Substitutions in a nanobody modelled against a RelE/ParE family toxin

The starting design was a 117-residue nanobody (VHH) lying across the N-terminal segment and a neighbouring helix of its target, a type II toxin-antitoxin system RelE/ParE family toxin from Pasteurellaceae. All structures and binding outcomes here were computed, and none was measured in an assay.

Target sequence: MKNWSTNFIPKPVELSLRAQNNINAILDSVYQYTSFVSTPQKLMQEFTVAFERIGLLPKGGRLQDDGTRMTFCRHYRIIYKEFDDKIVIVTVVHSKRRYPQPE

Starting nanobody sequence: EVQLVESGGGLVQTGGSLRLSCTASGSLIMFLVMGWYRQVPGTQYELVAGISAAGRTKYEDSVKGRFTISRDNAKNTLYLQMNSLKPEDTGMYYCAGYNVFNGRESWGQGTQVTVSS

Modelled complex:
């Protein structure tokens, strides 16, 4: 039923395949680093809350030159694009990428 | 995919109370925007109450002050406490969930609520 989501969240939020893959990789990395299942679940909840916020306030993120917008969840940038009938989360990346060190 | 099962419906007199439950499996409700809908046969579904993953609630005007939506993430269960029931509350009540990670909507089978005069 599409009307319950539009009645509660004015603009539906969808994740692109790229964004889904980004989030899965982030959660796997956090799990491997901490070995606690509750830590990836907590981060996933924070992403969910951030996506809800984007759906409620689509123009809240910083407008970028390519027409996308950017906002943060913890140390992660969320890049999204607003359309007439939906919002698409395009990419989720660490806000300060660490480049691989030689050696 | 999440599966939702409602319970707690029944026959109750005007002024009475019921508590509906919706137990989820296949996904955690902490990741879902959830809600209760109702339908009187021959009419459209109407949103009764919604609760976001962040805990924000919304109520249809005719139920404000009488109904309370809540969830228990540890039990993976959504609730609707219905007080001061009226005959116009009669209908089939459905639990619904929306997962923002994959865009999927899920619906339960419904539980009948009948409020007698």
């Amino acid at each position: 039923m599409k009307n319950w989501s539009t009645n509660f969240i004015p603009k539906p939020v969808e994740l692109s395949l790229r964004a889904q893959n980004n989030i899965n990789a982030i959660l796997d990395s956090v799990y491997q680093y901490t070995s606690f299942v509750s830590t990836p679940q907590k981060l996933m909840q924070e992403f969910t809350v951030a996506f809800e916020r984007i759906g409620l306030l689509p123009k809240g993120g910083r407008l970028q030159d390519d027409g996308t917008r950017m906002t943060f969840c913890r140390h992660y940038r969320i890049i999204y694009k607003e359309f007439d009938d939906k919002i698409v989360i395009v990419t989720v990346v660490h806000s300060k990428r660490r480049y691989p060190q030689p050696e | 995919e999440v599966q939702l099962v409602e319970s707690g419906g029944g026959l109750v007199q005007t002024g009475g109370s019921l508590r509906l439950s919706c137990t989820a499996s296949g996904s955690l409700i902490m990741f879902l925007v959830m809600g209760w809908y109702r339908q009187v046969p021959g009419t459209q579904y109407e949103l009764v109450a919604g609760i976001s993953a962040a805990g924000r609630t919304k109520y249809e005007d005719s139920v404000k002050g009488r109904f309370t939506i809540s969830r228990d993430n540890a039990k993976n269960t959504l609730y609707l406490q219905m007080n001061s029931l009226k005959p116009e509350d009669t209908g089939m009540y459905y639990c619904a969930g929306y997962n923002v990670f994959n865009g999927r909507e899920s619906w339960g089978q419904g539980t009948q609520v009948t409020v007698s005069s």

Numbering runs sequentially along each chain, not by an antibody scheme. In CDR1, Met30 and Phe31 met target Gln45, while Val33 lay against target Trp4, Phe8 and Ile9. CDR2 hydrogen-bonded to target Gln45 and Glu52, and Phe101 of CDR3 rested against target Leu15, Met44, Thr48 and Phe51. Each candidate carried nanobody substitutions and was compared with the reference, the best design up to that point.

Ser52→Tyr gave a large gain in predicted affinity and became the reference. In CDR2, the serine had touched target Phe8 and hydrogen-bonded to target Glu52. The tyrosine instead bonded to the backbone of target Asn7 and Phe8 and lay against Phe8, Glu52 and Leu56, while framework Leu47 also reached Phe8. Fuller coverage of this exposed aromatic region probably helped in this pose.

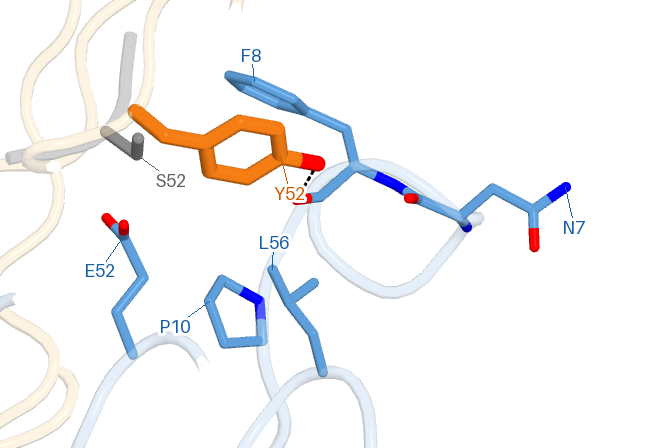
Ser52→Tyr beside target Asn7, Phe8, Glu52 and Leu56, with the old side chain gray, the new one orange and target residues blue. Throughout, dashed lines are the polar contacts of just the one model drawn; the text follows the consensus of the predictions, so the two can differ.

With Leu28→Ile/Val33→Ile/Tyr98→Arg, the modelled hold on the target was far looser, and the complex could not be placed reliably. Leu28 had only grazed target Gln41, but Val33 had contacted target Phe8, Pro10 and Glu52, and Tyr98 of CDR3 had met target Ile9 and Pro10. Extra bulk or charge near this largely nonpolar stretch may have been responsible.

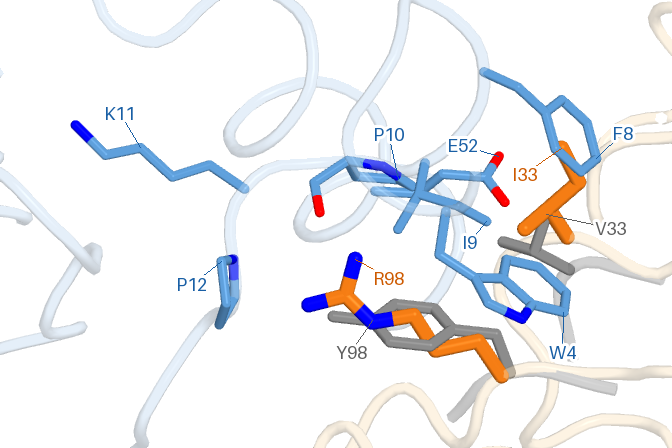
Tyr98→Arg and Val33→Ile laid onto the earlier pose, near target Phe8, Ile9, Pro10 and Glu52.

When Met30→Tyr/Phe101→Trp was introduced, predicted binding improved, and the pair was carried forward. The pose shifted. Tyr30 lay against target Met44, while neighbouring Ile29 took over contact with target Gln41 and Gln45. Trp101 gave up target Thr48 and Phe51, kept Met44, and reached Leu15, Gln20, Ile23 and Asn24, with a backbone hydrogen bond to Gln20. The broad indole plausibly suited this site, although the two substitutions were not separated.

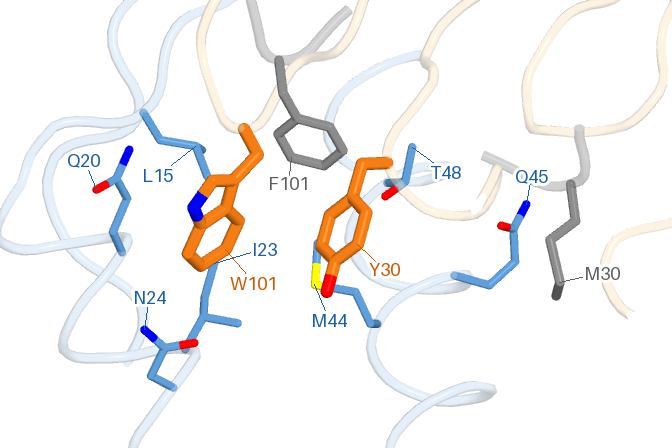
Phe101→Trp and Met30→Tyr among target Leu15, Gln20, Ile23, Asn24 and Met44.

The Tyr52→Thr candidate was predicted to perform on par with the reference and was not retained. Threonine kept contact with target Phe8 and Glu52 and traded a hydrogen bond to the Phe8 backbone for one to Glu52. Nanobody Arg56 picked up the backbone bond, which may explain why the ring was dispensable in the shifted pose.

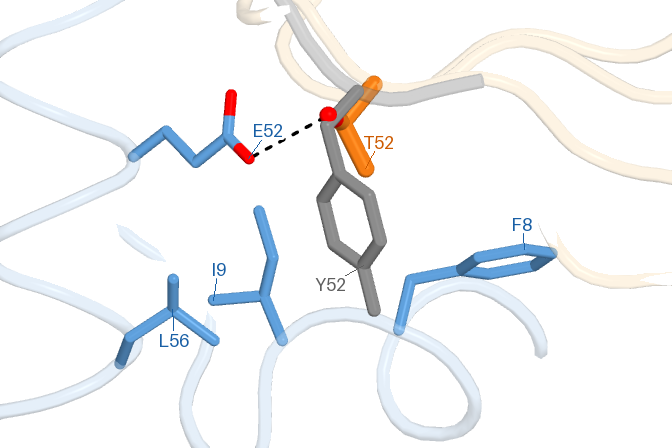
Tyr52→Thr beside target Phe8, Ile9, Glu52 and Leu56.

Ala54→Gly/Trp101→Phe left predicted affinity about level, so the reference stood. Gly54 in CDR2 lost contact with target Val49 but kept its backbone bond to target Glu52. Phe101 preserved the tryptophan's contacts except that with target Asn24, suggesting that a smaller aromatic ring could serve much the same purpose.

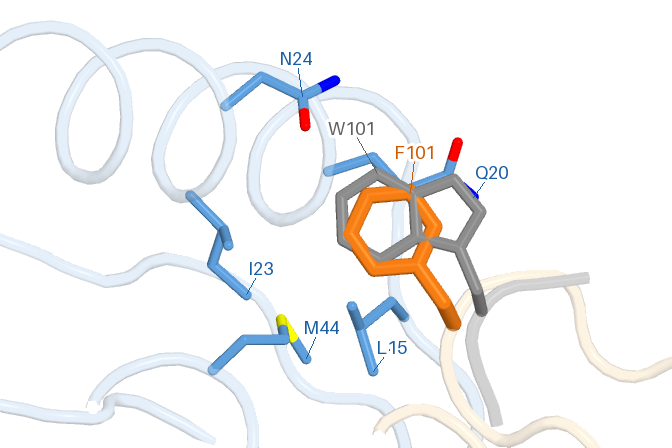
Trp101→Phe among target Leu15, Gln20, Ile23, Asn24 and Met44.

Ile29→Val/Tyr52→Ala/Glu105→Tyr tightened the modelled hold and became the reference. Val29 lost target Gln41 but kept Met44, Gln45 and a backbone bond to Thr48. Ala52 touched only target Phe8, whose backbone now bonded to nanobody Arg56, and nanobody Leu32 gained target Pro10. In CDR3, Tyr105 gave up the glutamate's hydrogen bonds to target Asn3, Trp4 and Ser5 but stayed against Trp4. Aromatic contact there may have offset the lost polar bonds, though no single substitution could be credited.

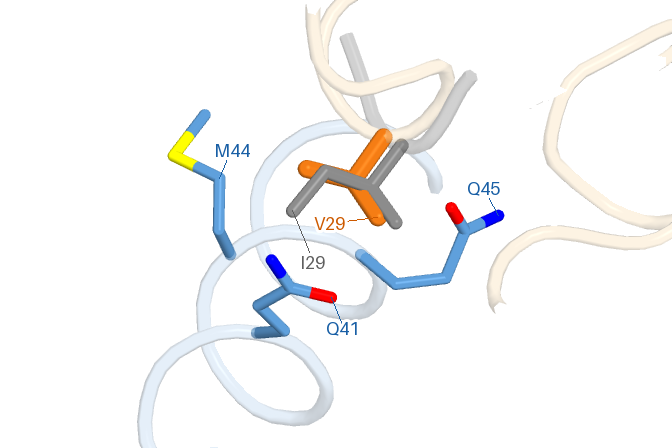
Ile29→Val beside target Gln41, Met44 and Gln45.

On introduction of Val29→Ile/Trp101→Phe/Tyr105→Glu, predicted binding was impaired, and the candidate was dropped. Ile29 regained target Gln41, Phe101 lost target Asn24, and Glu105 met target Met1 instead of Trp4. Contacts with target Ser5, Pro10 and Pro12 also lapsed elsewhere. Since Phe101 had been tolerated earlier, the other reversions or the combination may have mattered more.

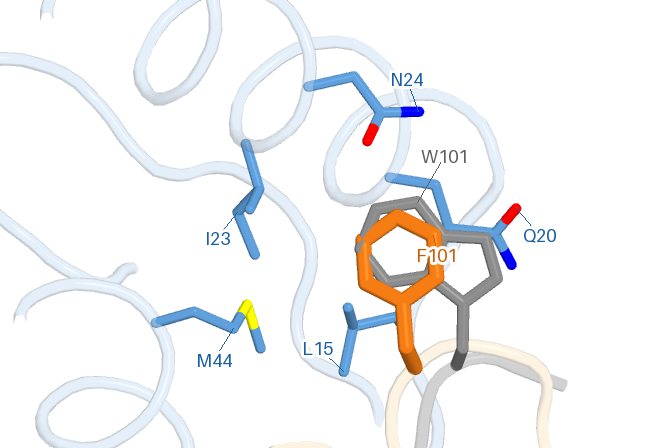
Trp101→Phe beside target Leu15, Gln20, Ile23 and Asn24.

The Phe31→Tyr/Tyr98→Phe/Val100→Ile candidate performed far worse than the reference in the prediction. Position 31 stayed marginal to target Thr48. Tyr98 had lain against target Pro12 and Val13 and bonded to the Val13 backbone, whereas phenylalanine, lacking the hydroxyl, only brushed Val13. Ile100 touched target Val13 and Leu15 but lost the valine's contact with Phe51 and its main-chain bond to Leu15. Weaker anchoring of CDR3 along this target strand was a likely cause.

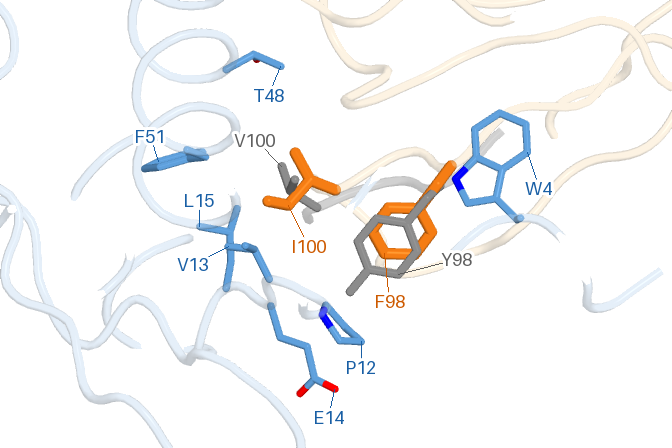
Val100→Ile and Tyr98→Phe near target Pro12, Val13, Leu15 and Phe51.

Leu32→Tyr/Ile51→Leu/Tyr98→Arg produced a large loss of predicted affinity. Leu32 in CDR1 had nestled among target Pro10, Val13, Phe51 and Glu52, while tyrosine made only glancing contacts. Arg98 kept target Pro12 but lost Val13, and position 51 stayed peripheral to target Phe8. Nanobody Ala53 also lost its backbone bond to target Glu52, consistent with poorer seating against the helix.

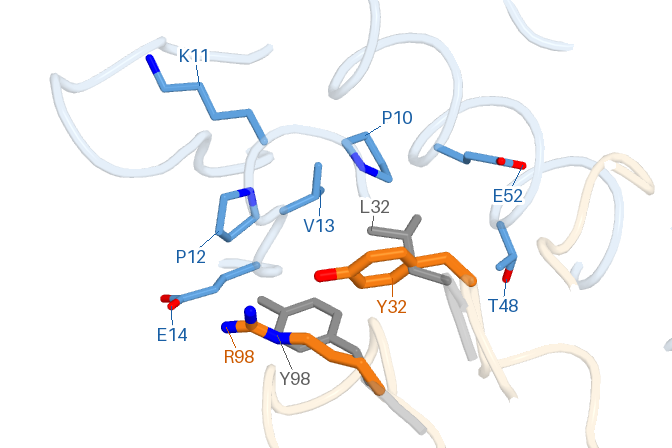
Leu32→Tyr and Tyr98→Arg near target Pro10, Pro12, Val13 and Glu52.

Under Met34→Ile/Lys58→Asn, the computed hold was much looser. Met34 in CDR1 had only skirted target Trp4, and isoleucine made no stable contact. The shorter Asn58 in CDR2 kept target Phe8 but lost Ser5. These small changes did not explain the size of the loss, though position 34 usually points into the nanobody core, where branching could disturb the fold.

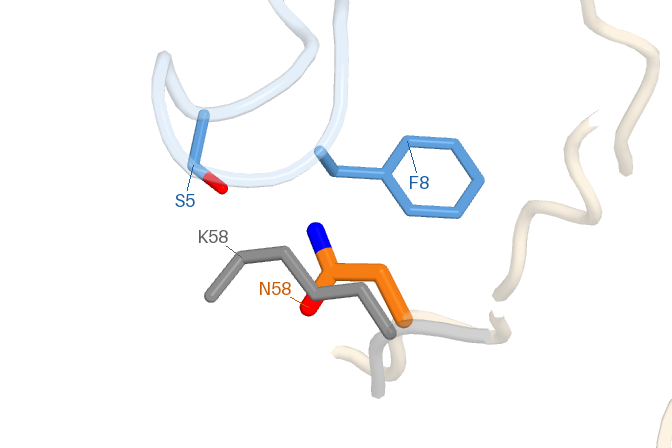
Lys58→Asn beside target Ser5 and Phe8.

When Tyr30→Gly was introduced alone, predicted binding was severely impaired, and no dependable pose emerged. The tyrosine had covered target Met44. Glycine removed that nonpolar contact and probably made CDR1 more flexible.

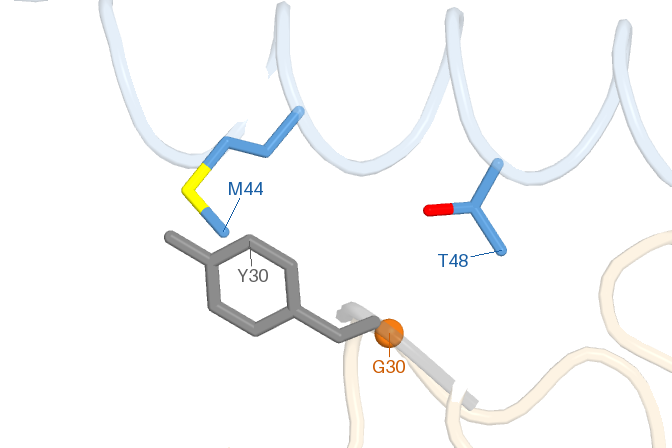
Tyr30→Gly near target Met44 and Thr48.

The Ser27→Glu/Ala52→Phe candidate was predicted to fall far below the reference. Position 27 in CDR1 remained at the fringe, near target Gln41. Phe52 kept target Phe8 and added Glu52, but nanobody Arg56 lost its contact and backbone bond with Phe8. The ring may have displaced Arg56 without replacing that bond, as tyrosine's hydroxyl could, although a cost from Glu27 was not excluded.

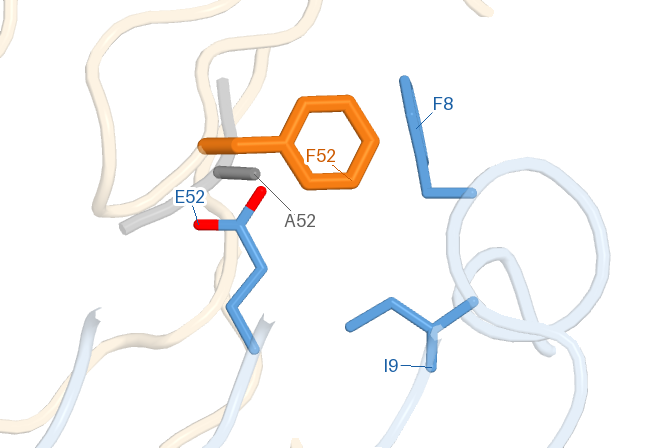
Ala52→Phe beside target Phe8, Ile9 and Glu52.

Leu32→Val gave roughly equal predicted affinity and was not carried forward. Valine kept target Glu52 but lost Pro10, Val13 and Phe51. Nanobody Val100 gained side-chain contact with target Val13 and Leu15 while losing its main-chain bond, and Trp101 reached target Met44, so CDR3 may have compensated.

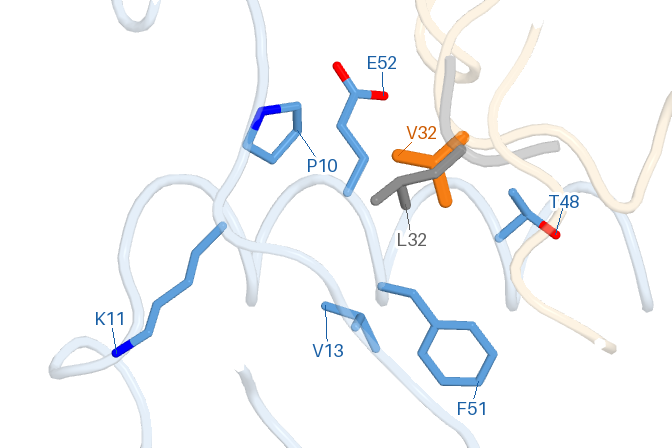
Leu32→Val among target Pro10, Val13, Phe51 and Glu52.

Ala54→Asn/Tyr98→Trp greatly loosened the modelled hold. Asn54 added a hydrogen bond to target Glu52 but gave up the alanine's contact with Val49. Trp98 kept target Pro12 and the bond to the Val13 backbone, yet no longer lay against Val13. Nanobody Arg56 and Lys58 lost target Leu56 and Ser5, respectively, suggesting that the larger side chains fitted less well despite the added bond.

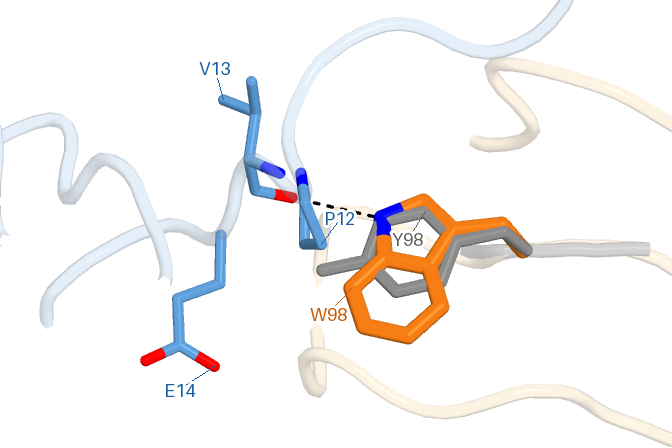
Tyr98→Trp beside target Pro12, Val13 and Glu14.

Introducing Gly35→Glu sharply impaired predicted binding and left the binding mode unresolved. The glycine, at the end of CDR1, had sat just within reach of target Trp4. A carboxylate there would probably be crowded and poorly solvated against the target's nonpolar side chains.

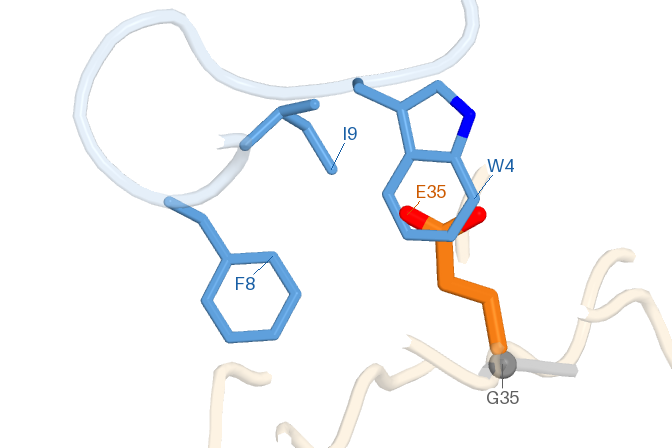
Gly35→Glu laid onto the earlier pose, near target Trp4, Phe8 and Ile9.

The Ile51→Pro candidate fared far worse than the reference in the prediction, with no credible docked arrangement. Ile51 had made little contact with target Phe8, so the cause was probably structural. Proline lacks a backbone amide hydrogen and could distort the strand leading into CDR2.

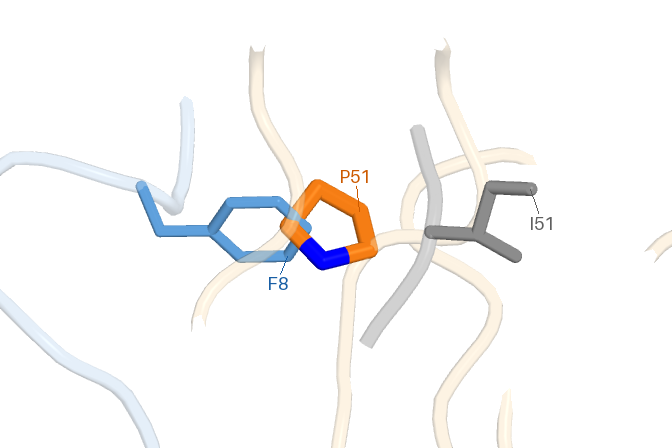
Ile51→Pro laid onto the earlier pose, near target Phe8.

Gly50→Arg caused a large drop in predicted affinity, and the nanobody found no well-defined position. This CDR2 glycine had lain at the edge of target Phe8. A long, charged side chain probably intruded on the space occupied by that ring.

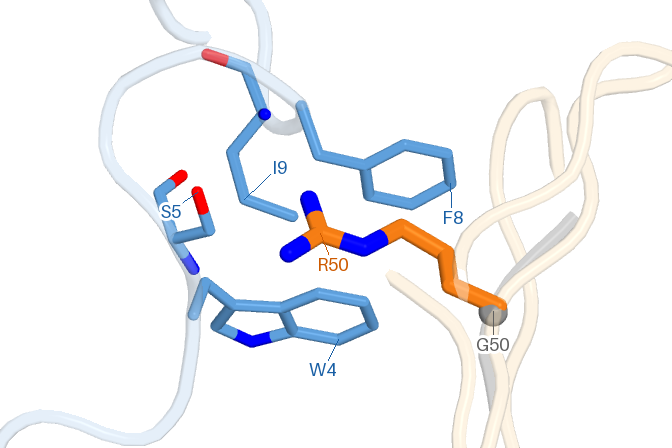
Gly50→Arg laid onto the earlier pose, near target Trp4, Ser5, Phe8 and Ile9.

With Leu32→Phe/Gly103→Tyr, the predicted hold was far looser and the pose was uncertain. Leu32 had filled the space between target Pro10, Val13, Phe51 and Glu52, while Gly103 in CDR3 had only approached target Glu14. Crowding at position 32 would agree with the Tyr32 candidate, but replacing a loop glycine could also have been costly.

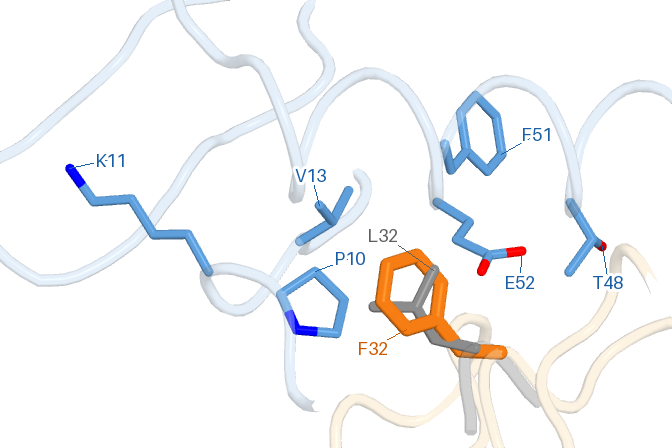
Leu32→Phe among target Pro10, Val13, Phe51 and Glu52.

The best design overall was the reference established by Ile29→Val/Tyr52→Ala/Glu105→Tyr, which also carried Met30→Tyr/Phe101→Trp. Its interface was modelled with confidence, and its predicted binding was far better than that of the starting design.

Final nanobody sequence: EVQLVESGGGLVQTGGSLRLSCTASGSLVYFLVMGWYRQVPGTQYELVAGIAAAGRTKYEDSVKGRFTISRDNAKNTLYLQMNSLKPEDTGMYYCAGYNVWNGRYSWGQGTQVTVSS

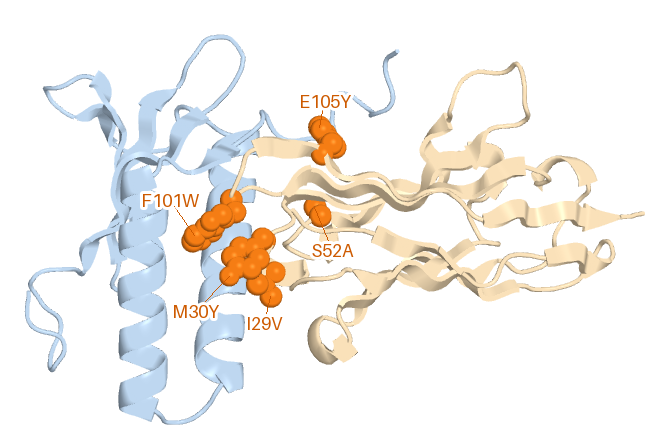
The final complex, with the target pale blue, the nanobody pale orange and side chains that differ from the start shown as orange spheres.

The predictions favored nonpolar and aromatic coverage of the target, secured by backbone hydrogen bonds. Nanobody Val33, Tyr37, Leu47 and Tyr105 surrounded target Trp4. Target Phe8 was met by Ala52, Lys58 and Arg56, the last bonding to its backbone and forming a salt bridge with target Glu52. Along the helix, the favored arrangement had a substantial side chain such as Tyr30 over target Met44, a modest aliphatic residue at position 32, and backbone bonds from Val29, Ala53 and Ala54. In CDR3, it had Tyr98 and Val100 along the target's Val13 to Leu15 strand and an aromatic residue at position 101 against target Leu15, Gln20 and Ile23.

The predictions argued against glycine at position 30, proline at 51, and large charged residues in place of Gly35 or Gly50, each tested alone. Aromatic residues at position 32 and replacements of Tyr98 also accompanied large predicted losses, although only in combination with other substitutions.